Nanobody substitutions at the surface of a Flavobacteriia hotdog fold thioesterase

The target is a hotdog fold thioesterase from Flavobacteriia, and the sequence used here may be one domain of a longer protein. The binder is a nanobody of 121 residues. Both chains are numbered sequentially from their first residue, so the nanobody positions do not follow an antibody numbering scheme. All structures and binding effects described below are computed, not measured, and they may be wrong.

Target sequence: METLEITYTDVGDNFMTASMPVTSKVHQPDGVLNGGATVALAESLGGAASHVFVDTSKYLVRGVEIAANHLKSVRSGHVHAKAVLLHKGRTLQLWDIKVTDDEGNLISVVKLTNILLPKS

Starting nanobody sequence: QVQLVETGGGSVQAGDSLTLSCAASERSSNFYFMGWYRQVPGKEREPVAALLVEGGRANYADSVEGRFTISRDNAKNTMYLRMSSLKPEDTAVYYCAALGVLGIADFLGYWGQGTQVTVSS

Folding the sequences together gives this model.
Amino acid sequence: METLEITYTDVGDNFMTASMPVTSKVHQPDGVLNGGATVALAESLGGAASHVFVDTSKYLVRGVEIAANHLKSVRSGHVHAKAVLLHKGRTLQLWDIKVTDDEGNLISVVKLTNILLPKS
Amino acid sequence: QVQLVETGGGSVQAGDSLTLSCAASERSSNFYFMGWYRQVPGKEREPVAALLVEGGRANYADSVEGRFTISRDNAKNTMYLRMSSLKPEDTAVYYCAALGVLGIADFLGYWGQGTQVTVSS
């Protein structure tokens, strides 16, 4: 599979952002962004963000569930994802991930649950 | 295998400055994030300063904002933390970390062994 060209663009106290170009590599047959590619962006961003905010010398981070609602079609340009940490417990993290187009319109909302597993 | 080694720790007085260095044993093109964390005995490791490799965006914990600066020298495979106006509350073991991405959901973390910073009042 070809690289999605995901770029991590900003980091803050409880968030991280990323972008991905919308090219033919991620189109479905009618020329709009494939919803699966949007989910891949969100999962990549949530995983990257989880590793920033977890002591990975002690814990492995594993995805448990990802749920997405796709709200608007995009044909070109970039999509921009912002992951905000909604909950950090001892064993679970919950991320709220909003995906927007170049004009700031909401195109997808995603919730990602990651589990923290102690390293042996 | 990437190894990270911190240097530059030591004992100083409040108001002093120190610069920490983090040398990587090898270059890795898969790093997306580099940062400094600190740990006080009995507490969890906490982020201090973060640097995104692409674009160079930096973020700092509120407690160090305006006093600490993260930077890197790609030619030397070295990241720095310049700490100024040090306070006794900055006393901790400081760790550098580098995070790599190998695939959409495939990540690796590398950590140094830590360097002690002690700030006397």

In its modelled pose, the starting design lies across a target surface made of a helix, neighboring strands and nearby loops. CDR3 covers the helix: Phe107 packs against the target's Ser44, Gly47, Ala48 and His51, Ile104 against Ala40 and Ser44, Leu99 against His51 and Val52, and Ala105 against Glu43. CDR1 adds Tyr32, which touches target Tyr8, Met16 and Ala48 and hydrogen-bonds to the backbone of Ala48, and Phe33, which rests on Val52. CDR2 runs along the strand side, where Leu52 packs on target residues Tyr8 to Val11, Glu54 on Thr7, and Asn59 on Val11 and Gly12, while Arg57 forms a salt bridge with Asp10. The framework contributes a salt bridge from Arg45 to target Asp55 and hydrogen bonds from Tyr37 to the backbone of Val52 and from Trp111 to Thr56. One framework residue, Asp62, sits close to the target's Asp13, which carries the same charge. Each variant below is compared with the template, meaning the best design found up to that point.

1. The first variant carries the CDR1 substitution F33Y. It is computed to be about as favorable as the template, which stays unchanged. Phe33 packs on target Val52, and Tyr33 keeps that contact while adding Val11. Elsewhere, the hydrogen bond from Tyr37 to the backbone of Val52 and the salt bridge from Arg45 to Asp55 both disappear from the model. The added hydroxyl keeps the ring's aromatic character, which probably explains why the local packing survives. The contacts do not show why the losses elsewhere carry so little predicted cost.

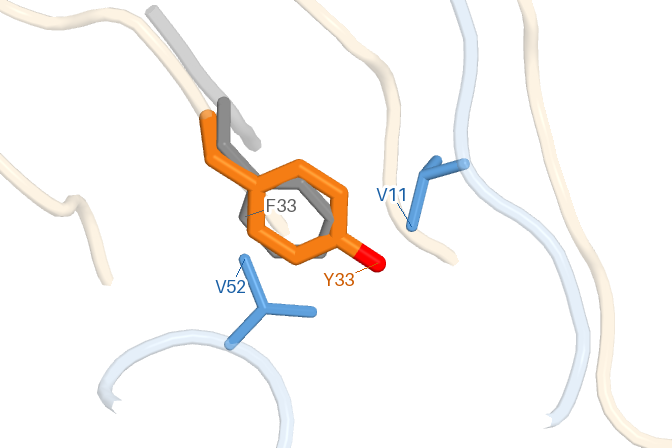
Close-up of F33Y with target residues Val11 and Val52; the old side chain is gray, the new one orange and the target's residues blue. Each close-up shows one of several predicted models, with close polar atoms joined by dashes; the text goes by what most predictions agree on, which may be fewer bonds.

2. The second variant replaces an aromatic CDR3 residue with a polar one, F107Q. It is a far poorer predicted binder, and the template is kept. Phe107 packs on the target's Ser44, Gly47, Ala48 and His51, whereas Gln107 reaches only Gly47 and His51. Three binder contacts elsewhere also go: Tyr32 with the backbone of Ala48, Asn59 with Gly12, and Ala105 with Glu43. A likely reason is that glutamine, being polar and lacking a ring, cannot replace the broad nonpolar face that phenylalanine offers the helix.

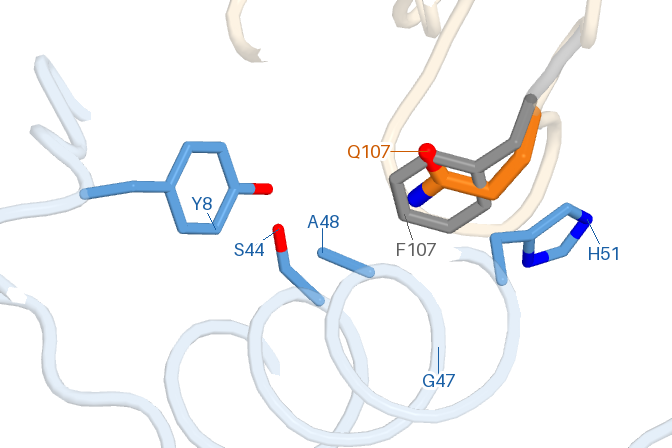
Close-up of F107Q with target residues Tyr8, Ser44, Gly47, Ala48 and His51.

3. The third variant combines Y32R in CDR1 with N59H in CDR2. By the model it is about as likely to bind as the template, which does not change. Arg32 keeps only the contact with target Tyr8, giving up Met16 and Ala48 along with the hydrogen bond to the backbone of Ala48. His59 does the opposite: it retains Val11 and Gly12, and adds packing and hydrogen bonds to Asp13, one of them to that residue's backbone. Phe33 also picks up Tyr8 and Met16, while Leu99 loses Val52. The gains around Asp13 may offset the losses at position 32, but the pair does not reveal what either substitution does alone.

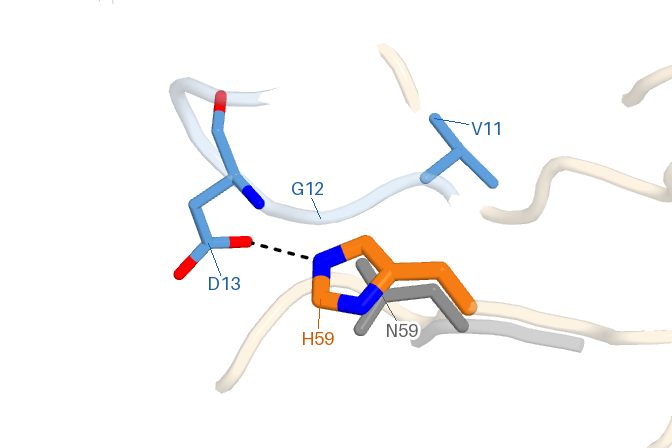
Close-up of N59H with target residues Val11, Gly12 and Asp13.

4. The fourth variant pairs L52F in CDR2 with F107H in CDR3. Its predicted affinity is plainly lower, so the template stands. Phe52 holds every contact Leu52 made, with target Tyr8, Thr9, Asp10 and Val11, and adds Met16. His107 still packs on Gly47, Ala48 and His51 and hydrogen-bonds to the backbones of Ser44 and Ala48, but it no longer packs on Ser44. Asn59 gains a hydrogen bond to Asp10 and loses Gly12, the backbone of Ile104 gains one to Ser44, and the contacts from Tyr32 to the Ala48 backbone and from Ala105 to Glu43 are lost. Histidine is aromatic but more polar than phenylalanine, which may suit this helix surface less well. Because the two substitutions came together, the drop cannot be assigned to either.

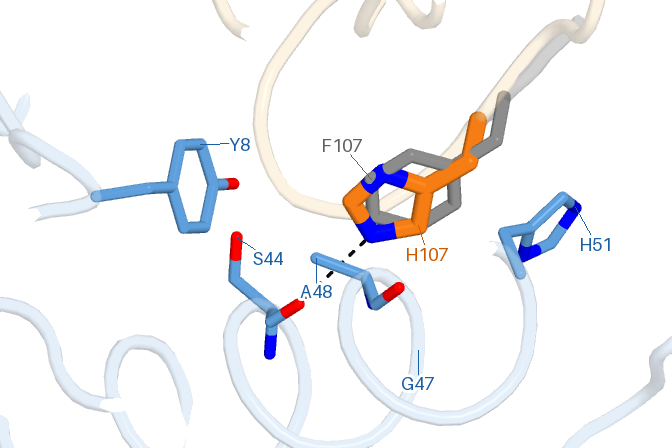
Close-up of F107H with target residues Tyr8, Ser44, Gly47, Ala48 and His51.

5. The fifth variant joins Y32W in CDR1 to R57Y in CDR2. The pair is computed to be strongly unfavorable, and the template remains in place. Trp32 still packs on target Tyr8, Met16 and Ala48 but lacks the hydrogen bond to the Ala48 backbone. At position 57, the salt bridge between Arg57 and Asp10 is gone, and Tyr57 only grazes Thr9. Phe107 also exchanges its contact with Ser44 for one with Tyr8, while Ile104 gains packing on Met1 and a backbone hydrogen bond to Ser44. Replacing a positive side chain that faces an aspartate with a neutral one is a plausible part of the loss, though the bulkier Trp32 may contribute too.

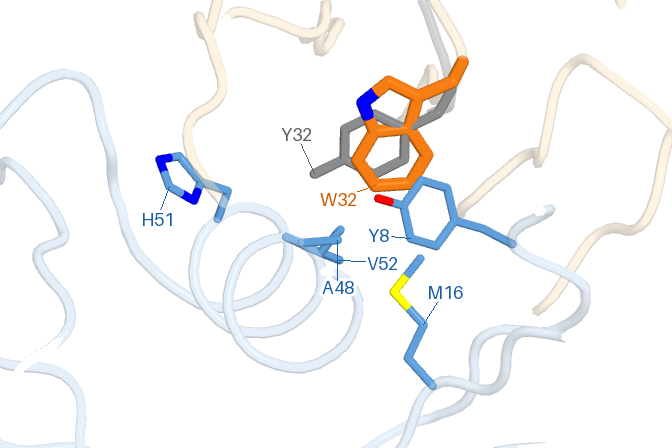
Close-up of Y32W with target residues Tyr8, Met16, Ala48, His51 and Val52.

6. The sixth variant makes one CDR3 substitution, L99M. The model expects it to bind about as strongly as the template, which is retained. Leu99 packs on the target's His51 and Val52; Met99 keeps His51 and loses Val52. Both side chains are nonpolar and of similar size, which probably explains why the exchange is tolerated.

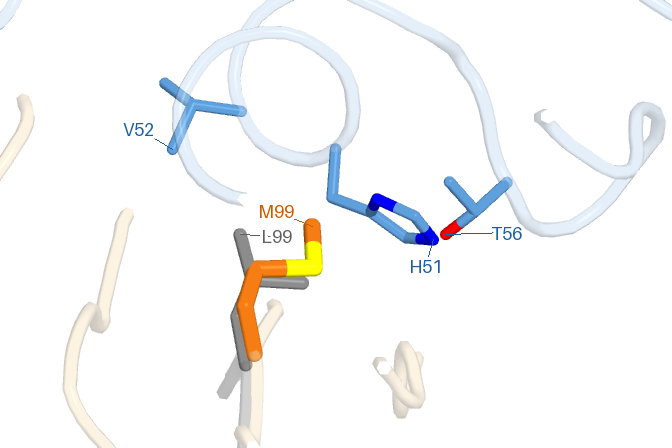
Close-up of L99M with target residues His51, Val52 and Thr56.

7. The seventh variant carries Y32V in CDR1 and L99Y in CDR3. It is expected to be a weaker binder, and the template is not replaced. Val32 retains only Tyr8 of the contacts made by Tyr32, losing Met16, Ala48 and the hydrogen bond to the Ala48 backbone. Tyr99 stays on His51, gives up Val52, and both packs on and hydrogen-bonds to target Thr56. Phe33 also gains His51. Valine's small side chain covers less surface than tyrosine, a likely cost at position 32, but the effect of L99Y cannot be separated from it.

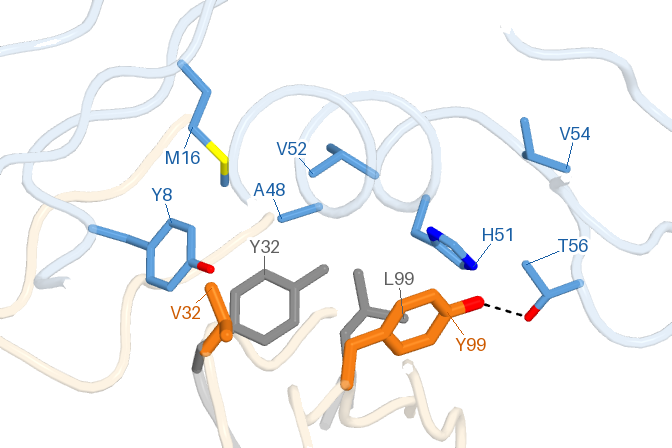
Close-up of Y32V and L99Y with target residues Tyr8, Met16, Ala48, His51, Val52, Val54 and Thr56.

8. The eighth variant is I104F, again in CDR3. Predicted affinity is about the same, and the template carries on as before. Ile104 packs on target Ala40 and Ser44, while Phe104 is left with Ala40 only, and neighboring Ala105 loses Glu43. Since phenylalanine is also nonpolar, it probably still suits the surface near Ala40 despite making fewer contacts.

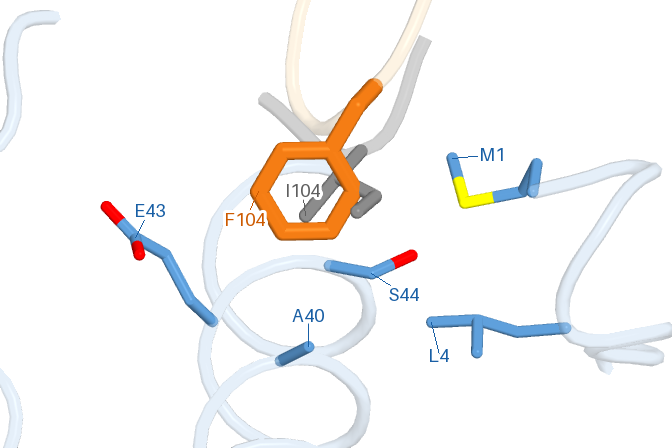
Close-up of I104F with target residues Met1, Leu4, Ala40, Glu43 and Ser44.

9. The ninth variant brings two CDR3 substitutions, L99I and V101R. It is a better predicted binder and becomes the template, so later variants carry Ile99 and Arg101. Ile99 makes the same contacts as Leu99, with the target's His51 and Val52. Position 101 changes more: Val101 only skims Tyr8, whereas Arg101 packs on Tyr8, hydrogen-bonds to it, and forms another hydrogen bond to the backbone of Ile6. The backbone of Ile104 also gains a hydrogen bond to Ser44. The new polar contacts suggest that Arg101 supplies much of the predicted gain, although L99I was not tested without it.

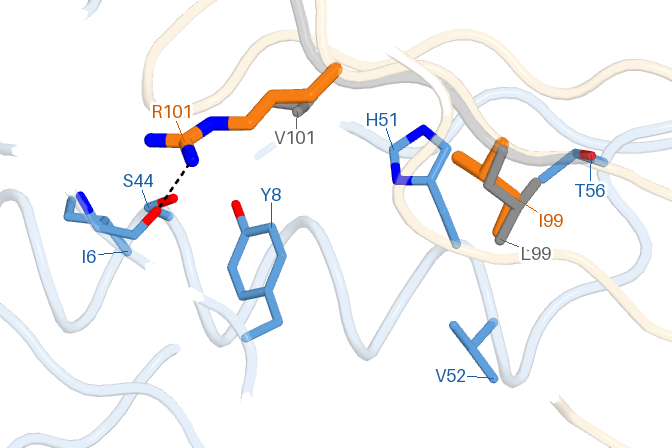
Close-up of L99I and V101R with target residues Ile6, Tyr8, Ser44, His51, Val52 and Thr56.

10. The tenth variant combines R57Q in CDR2 with F107M in CDR3. The model rates it far less likely to bind, and the template is unchanged. In the template, Arg57 forms its salt bridge with target Asp10, and Phe107 packs on Ser44, Gly47, Ala48 and His51. For Gln57 and Met107, the model does not settle on a reliable placement, so no replacement contacts can be described. The pair removes both a positive charge facing an aspartate and an aromatic ring facing the helix; either loss could matter, and their shares remain unknown.

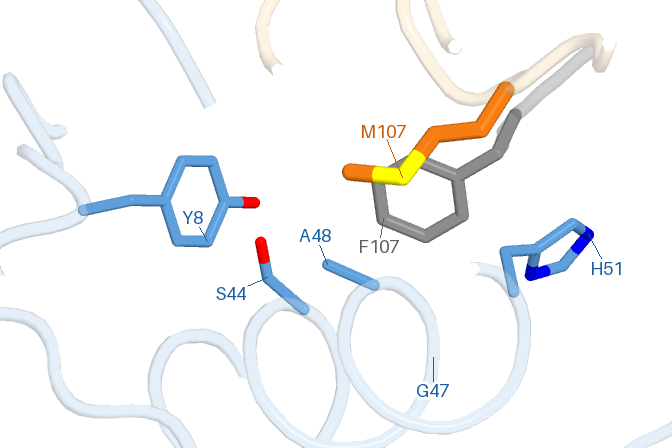
Close-up of F107M with target residues Tyr8, Ser44, Gly47, Ala48 and His51.

11. The eleventh variant trims one hydroxyl from CDR1 with Y32F. It is computed to be neither clearly better nor clearly worse, and the template holds. Phe32 packs on target Tyr8, Met16 and Ala48 just as Tyr32 does, but the hydrogen bond to the backbone of Ala48 is absent. This suggests that the bond adds little to predicted affinity while the aromatic packing is kept.

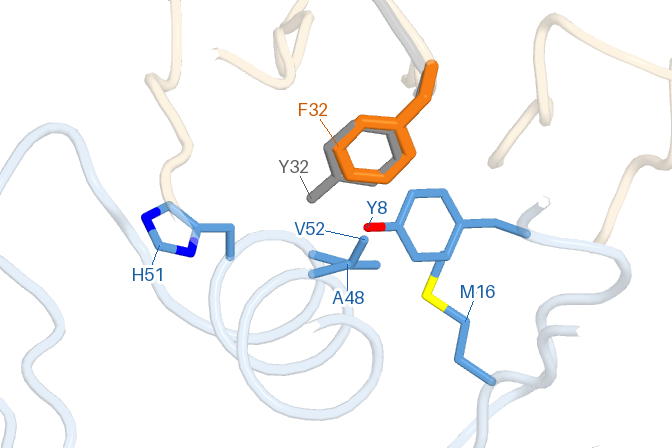
Close-up of Y32F with target residues Tyr8, Met16, Ala48, His51 and Val52.

12. The twelfth variant sets A50T in CDR2 alongside R101L in CDR3. It is a poorer predicted binder, and the template keeps Ala50 and Arg101. Ala50 only brushes target Val11, and Thr50 has no lasting contact. Leu101 still packs on Tyr8 but forms neither of the hydrogen bonds Arg101 makes, to Tyr8 and to the backbone of Ile6. Tyr37 loses its hydrogen bond to the Val52 backbone, Asn59 loses Val11 and Gly12, and Phe33 gains Val11. Leucine cannot hydrogen-bond through its side chain, which may explain part of the decline, but A50T could also contribute.

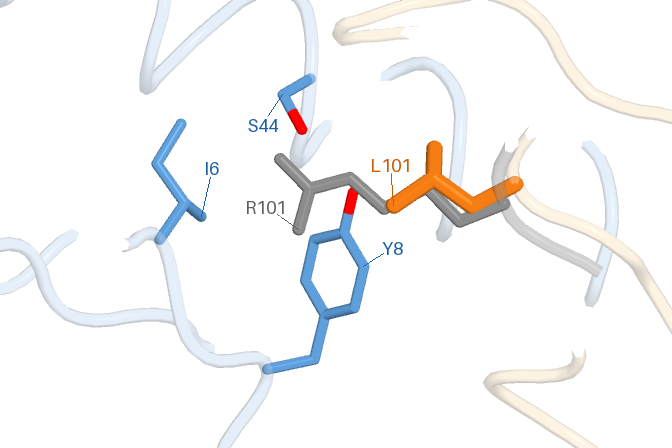
Close-up of R101L with target residues Ile6, Tyr8 and Ser44.

13. The thirteenth variant changes two CDR3 positions, R101M and F107L. Predicted affinity is far lower, and the template is kept. Arg101 contributes its packing and hydrogen bond to target Tyr8 and its hydrogen bond to the Ile6 backbone; Phe107 contributes the contacts with Ser44, Gly47, Ala48 and His51. Neither Met101 nor Leu107 has a dependable modelled position. Both replacements are nonpolar, so greasiness alone does not seem to make up for losing arginine's polar contacts and phenylalanine's ring together.

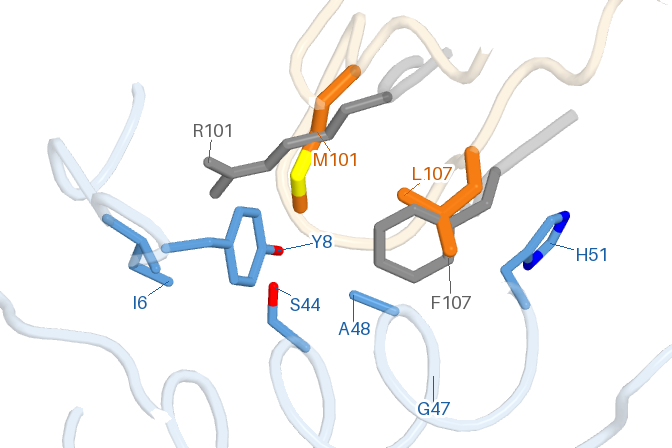
Close-up of F107L and R101M with target residues Ile6, Tyr8, Ser44, Gly47, Ala48 and His51.

14. The fourteenth variant introduces a charge in CDR3 with G103D. It is expected to bind about as well as the template, which is not updated. Gly103 has no stable contact with the target, and Asp103 only grazes Met1. Nearby, Ile104 gains packing on Ile6. With so little target contact at position 103 before or after, a small effect is unsurprising.

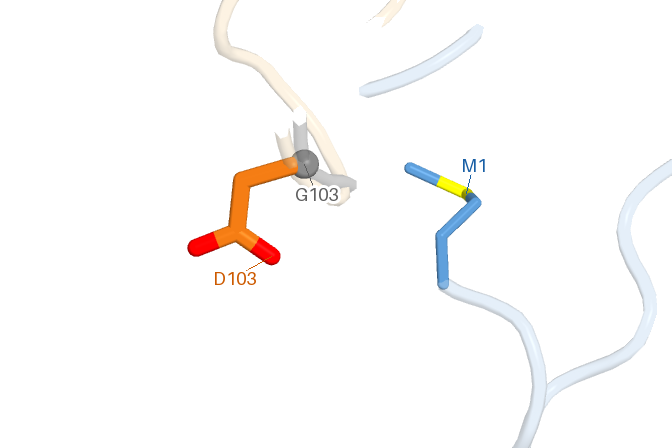
Close-up of G103D with target residue Met1.

15. The fifteenth variant makes the CDR2 substitution R57Y by itself. It is computed to be unfavorable, and Arg57 stays in the template. The salt bridge from Arg57 to target Asp10 gives way to simple packing of Tyr57 on the same aspartate. A hydrogen bond from Asn59 to Asp13 is also lost. The likely reason is charge: tyrosine can touch Asp10 but cannot balance its negative charge as arginine does.

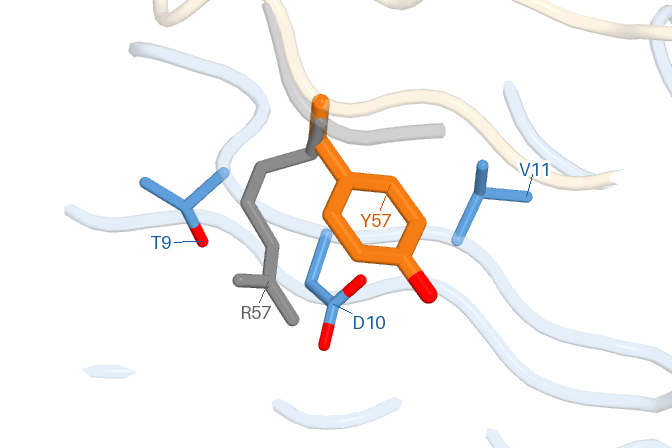
Close-up of R57Y with target residues Thr9, Asp10 and Val11.

16. The sixteenth variant places two polar residues in CDR3, I104E and F107Q. It is a much weaker binder by prediction, and the template is retained. In the template, Ile104 packs on target Leu4 and Ala40, with a backbone hydrogen bond to Ser44, and Phe107 covers Ser44, Gly47, Ala48 and His51. The model gives no trustworthy position for Glu104 or Gln107. F107Q was already strongly unfavorable alone in the starting design, so it may account for much of this result; the share due to I104E is not resolved here.

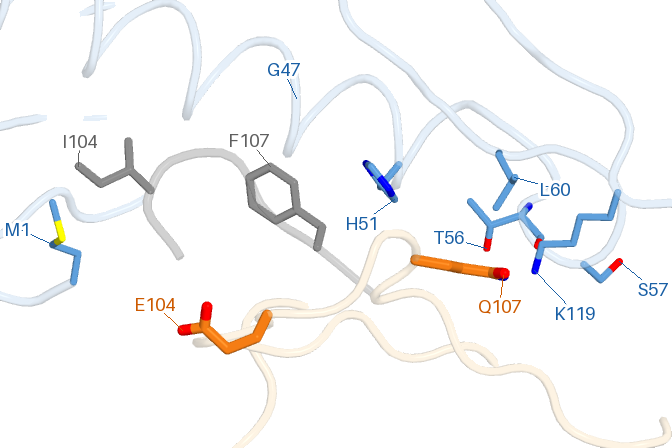
Close-up of F107Q and I104E, with the variant laid onto the earlier design's pose, and target residues Met1, Gly47, His51, Thr56, Ser57, Leu60 and Lys119.

17. The seventeenth variant swaps a glycine for a serine near the end of CDR3, G109S. The model predicts higher affinity, and the template now carries Ser109 together with Ile99 and Arg101. Gly109 barely meets target Thr56, whereas Ser109 hydrogen-bonds to it. A small polar side chain facing a polar threonine is a plausible source of the gain, and here no second substitution confuses the comparison.

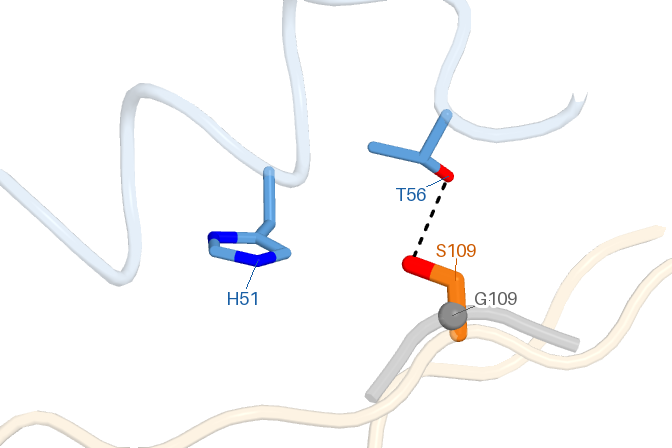
Close-up of G109S with target residues His51 and Thr56.

18. The eighteenth variant tests I104E alone. It is less likely to bind, by the model, and the template keeps Ile104. Ile104 packs on target Leu4 and Ala40, and its backbone hydrogen-bonds to Ser44. Glu104 preserves the backbone bond but loses both packing contacts. A charged side chain is probably a poor match for the nonpolar surface formed by Leu4 and Ala40.

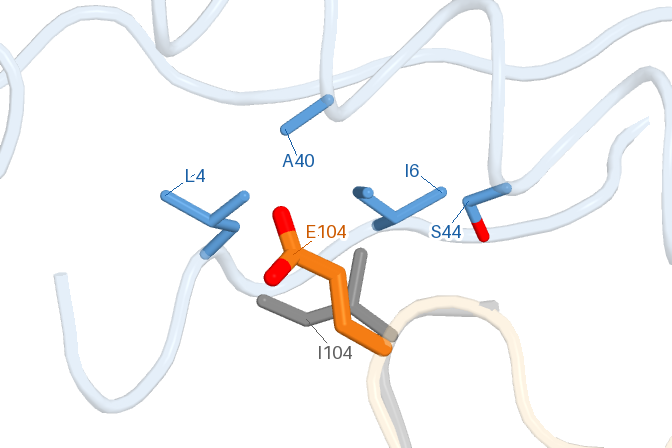
Close-up of I104E with target residues Leu4, Ile6, Ala40 and Ser44.

The overall best design is therefore the template with L99I, V101R and G109S, and its predicted affinity is far higher than that of the starting design.

Final nanobody sequence: QVQLVETGGGSVQAGDSLTLSCAASERSSNFYFMGWYRQVPGKEREPVAALLVEGGRANYADSVEGRFTISRDNAKNTMYLRMSSLKPEDTAVYYCAAIGRLGIADFLSYWGQGTQVTVSS

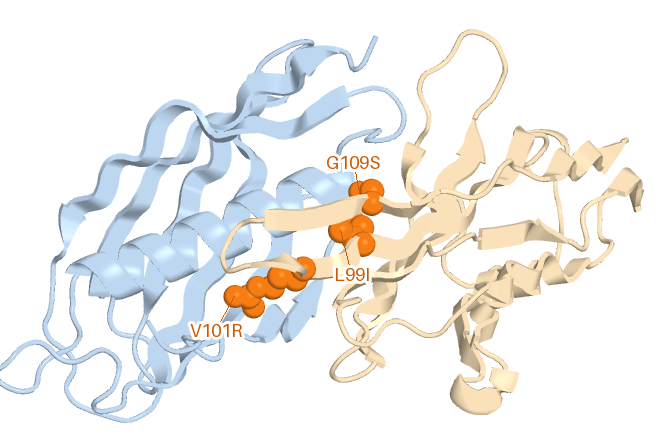
The whole final complex, with the target in pale blue, the binder in pale orange and the side chains that differ from the start shown as orange spheres.

What this target wants from a binder, as far as the predictions go, is an aromatic and nonpolar core with polar contacts placed around it. The clearest requirement is at position 107, where phenylalanine covers the helix at Ser44, Gly47, Ala48 and His51. Glutamine alone is strongly disfavored there, and histidine, methionine and leucine all appear in poorer variants, though each came with another substitution. Position 104 favors a nonpolar side chain near Ala40: isoleucine and phenylalanine score alike, while glutamate is disfavored. Position 99 also accepts leucine or methionine against His51, and isoleucine is carried in the best design.

At position 32, tyrosine and phenylalanine are predicted to be equivalent, so the aromatic packing on Tyr8, Met16 and Ala48 seems to matter more than the hydrogen bond. Arginine is tolerated there alongside N59H, while tryptophan and valine occur only in poorer pairs.

Among the polar positions, the predictions favor arginine at 101, reaching Tyr8 and the backbone of Ile6, and serine at 109, facing Thr56. The evidence for serine is cleaner, because G109S was tested alone. Arginine at 57 is favored over tyrosine, consistent with the negative charge of Asp10, although their salt bridge is not among the confident contacts of the final model. The predictions therefore advise against removing the ring at 107, placing a negative charge at 104, or giving up the positive charge at 57.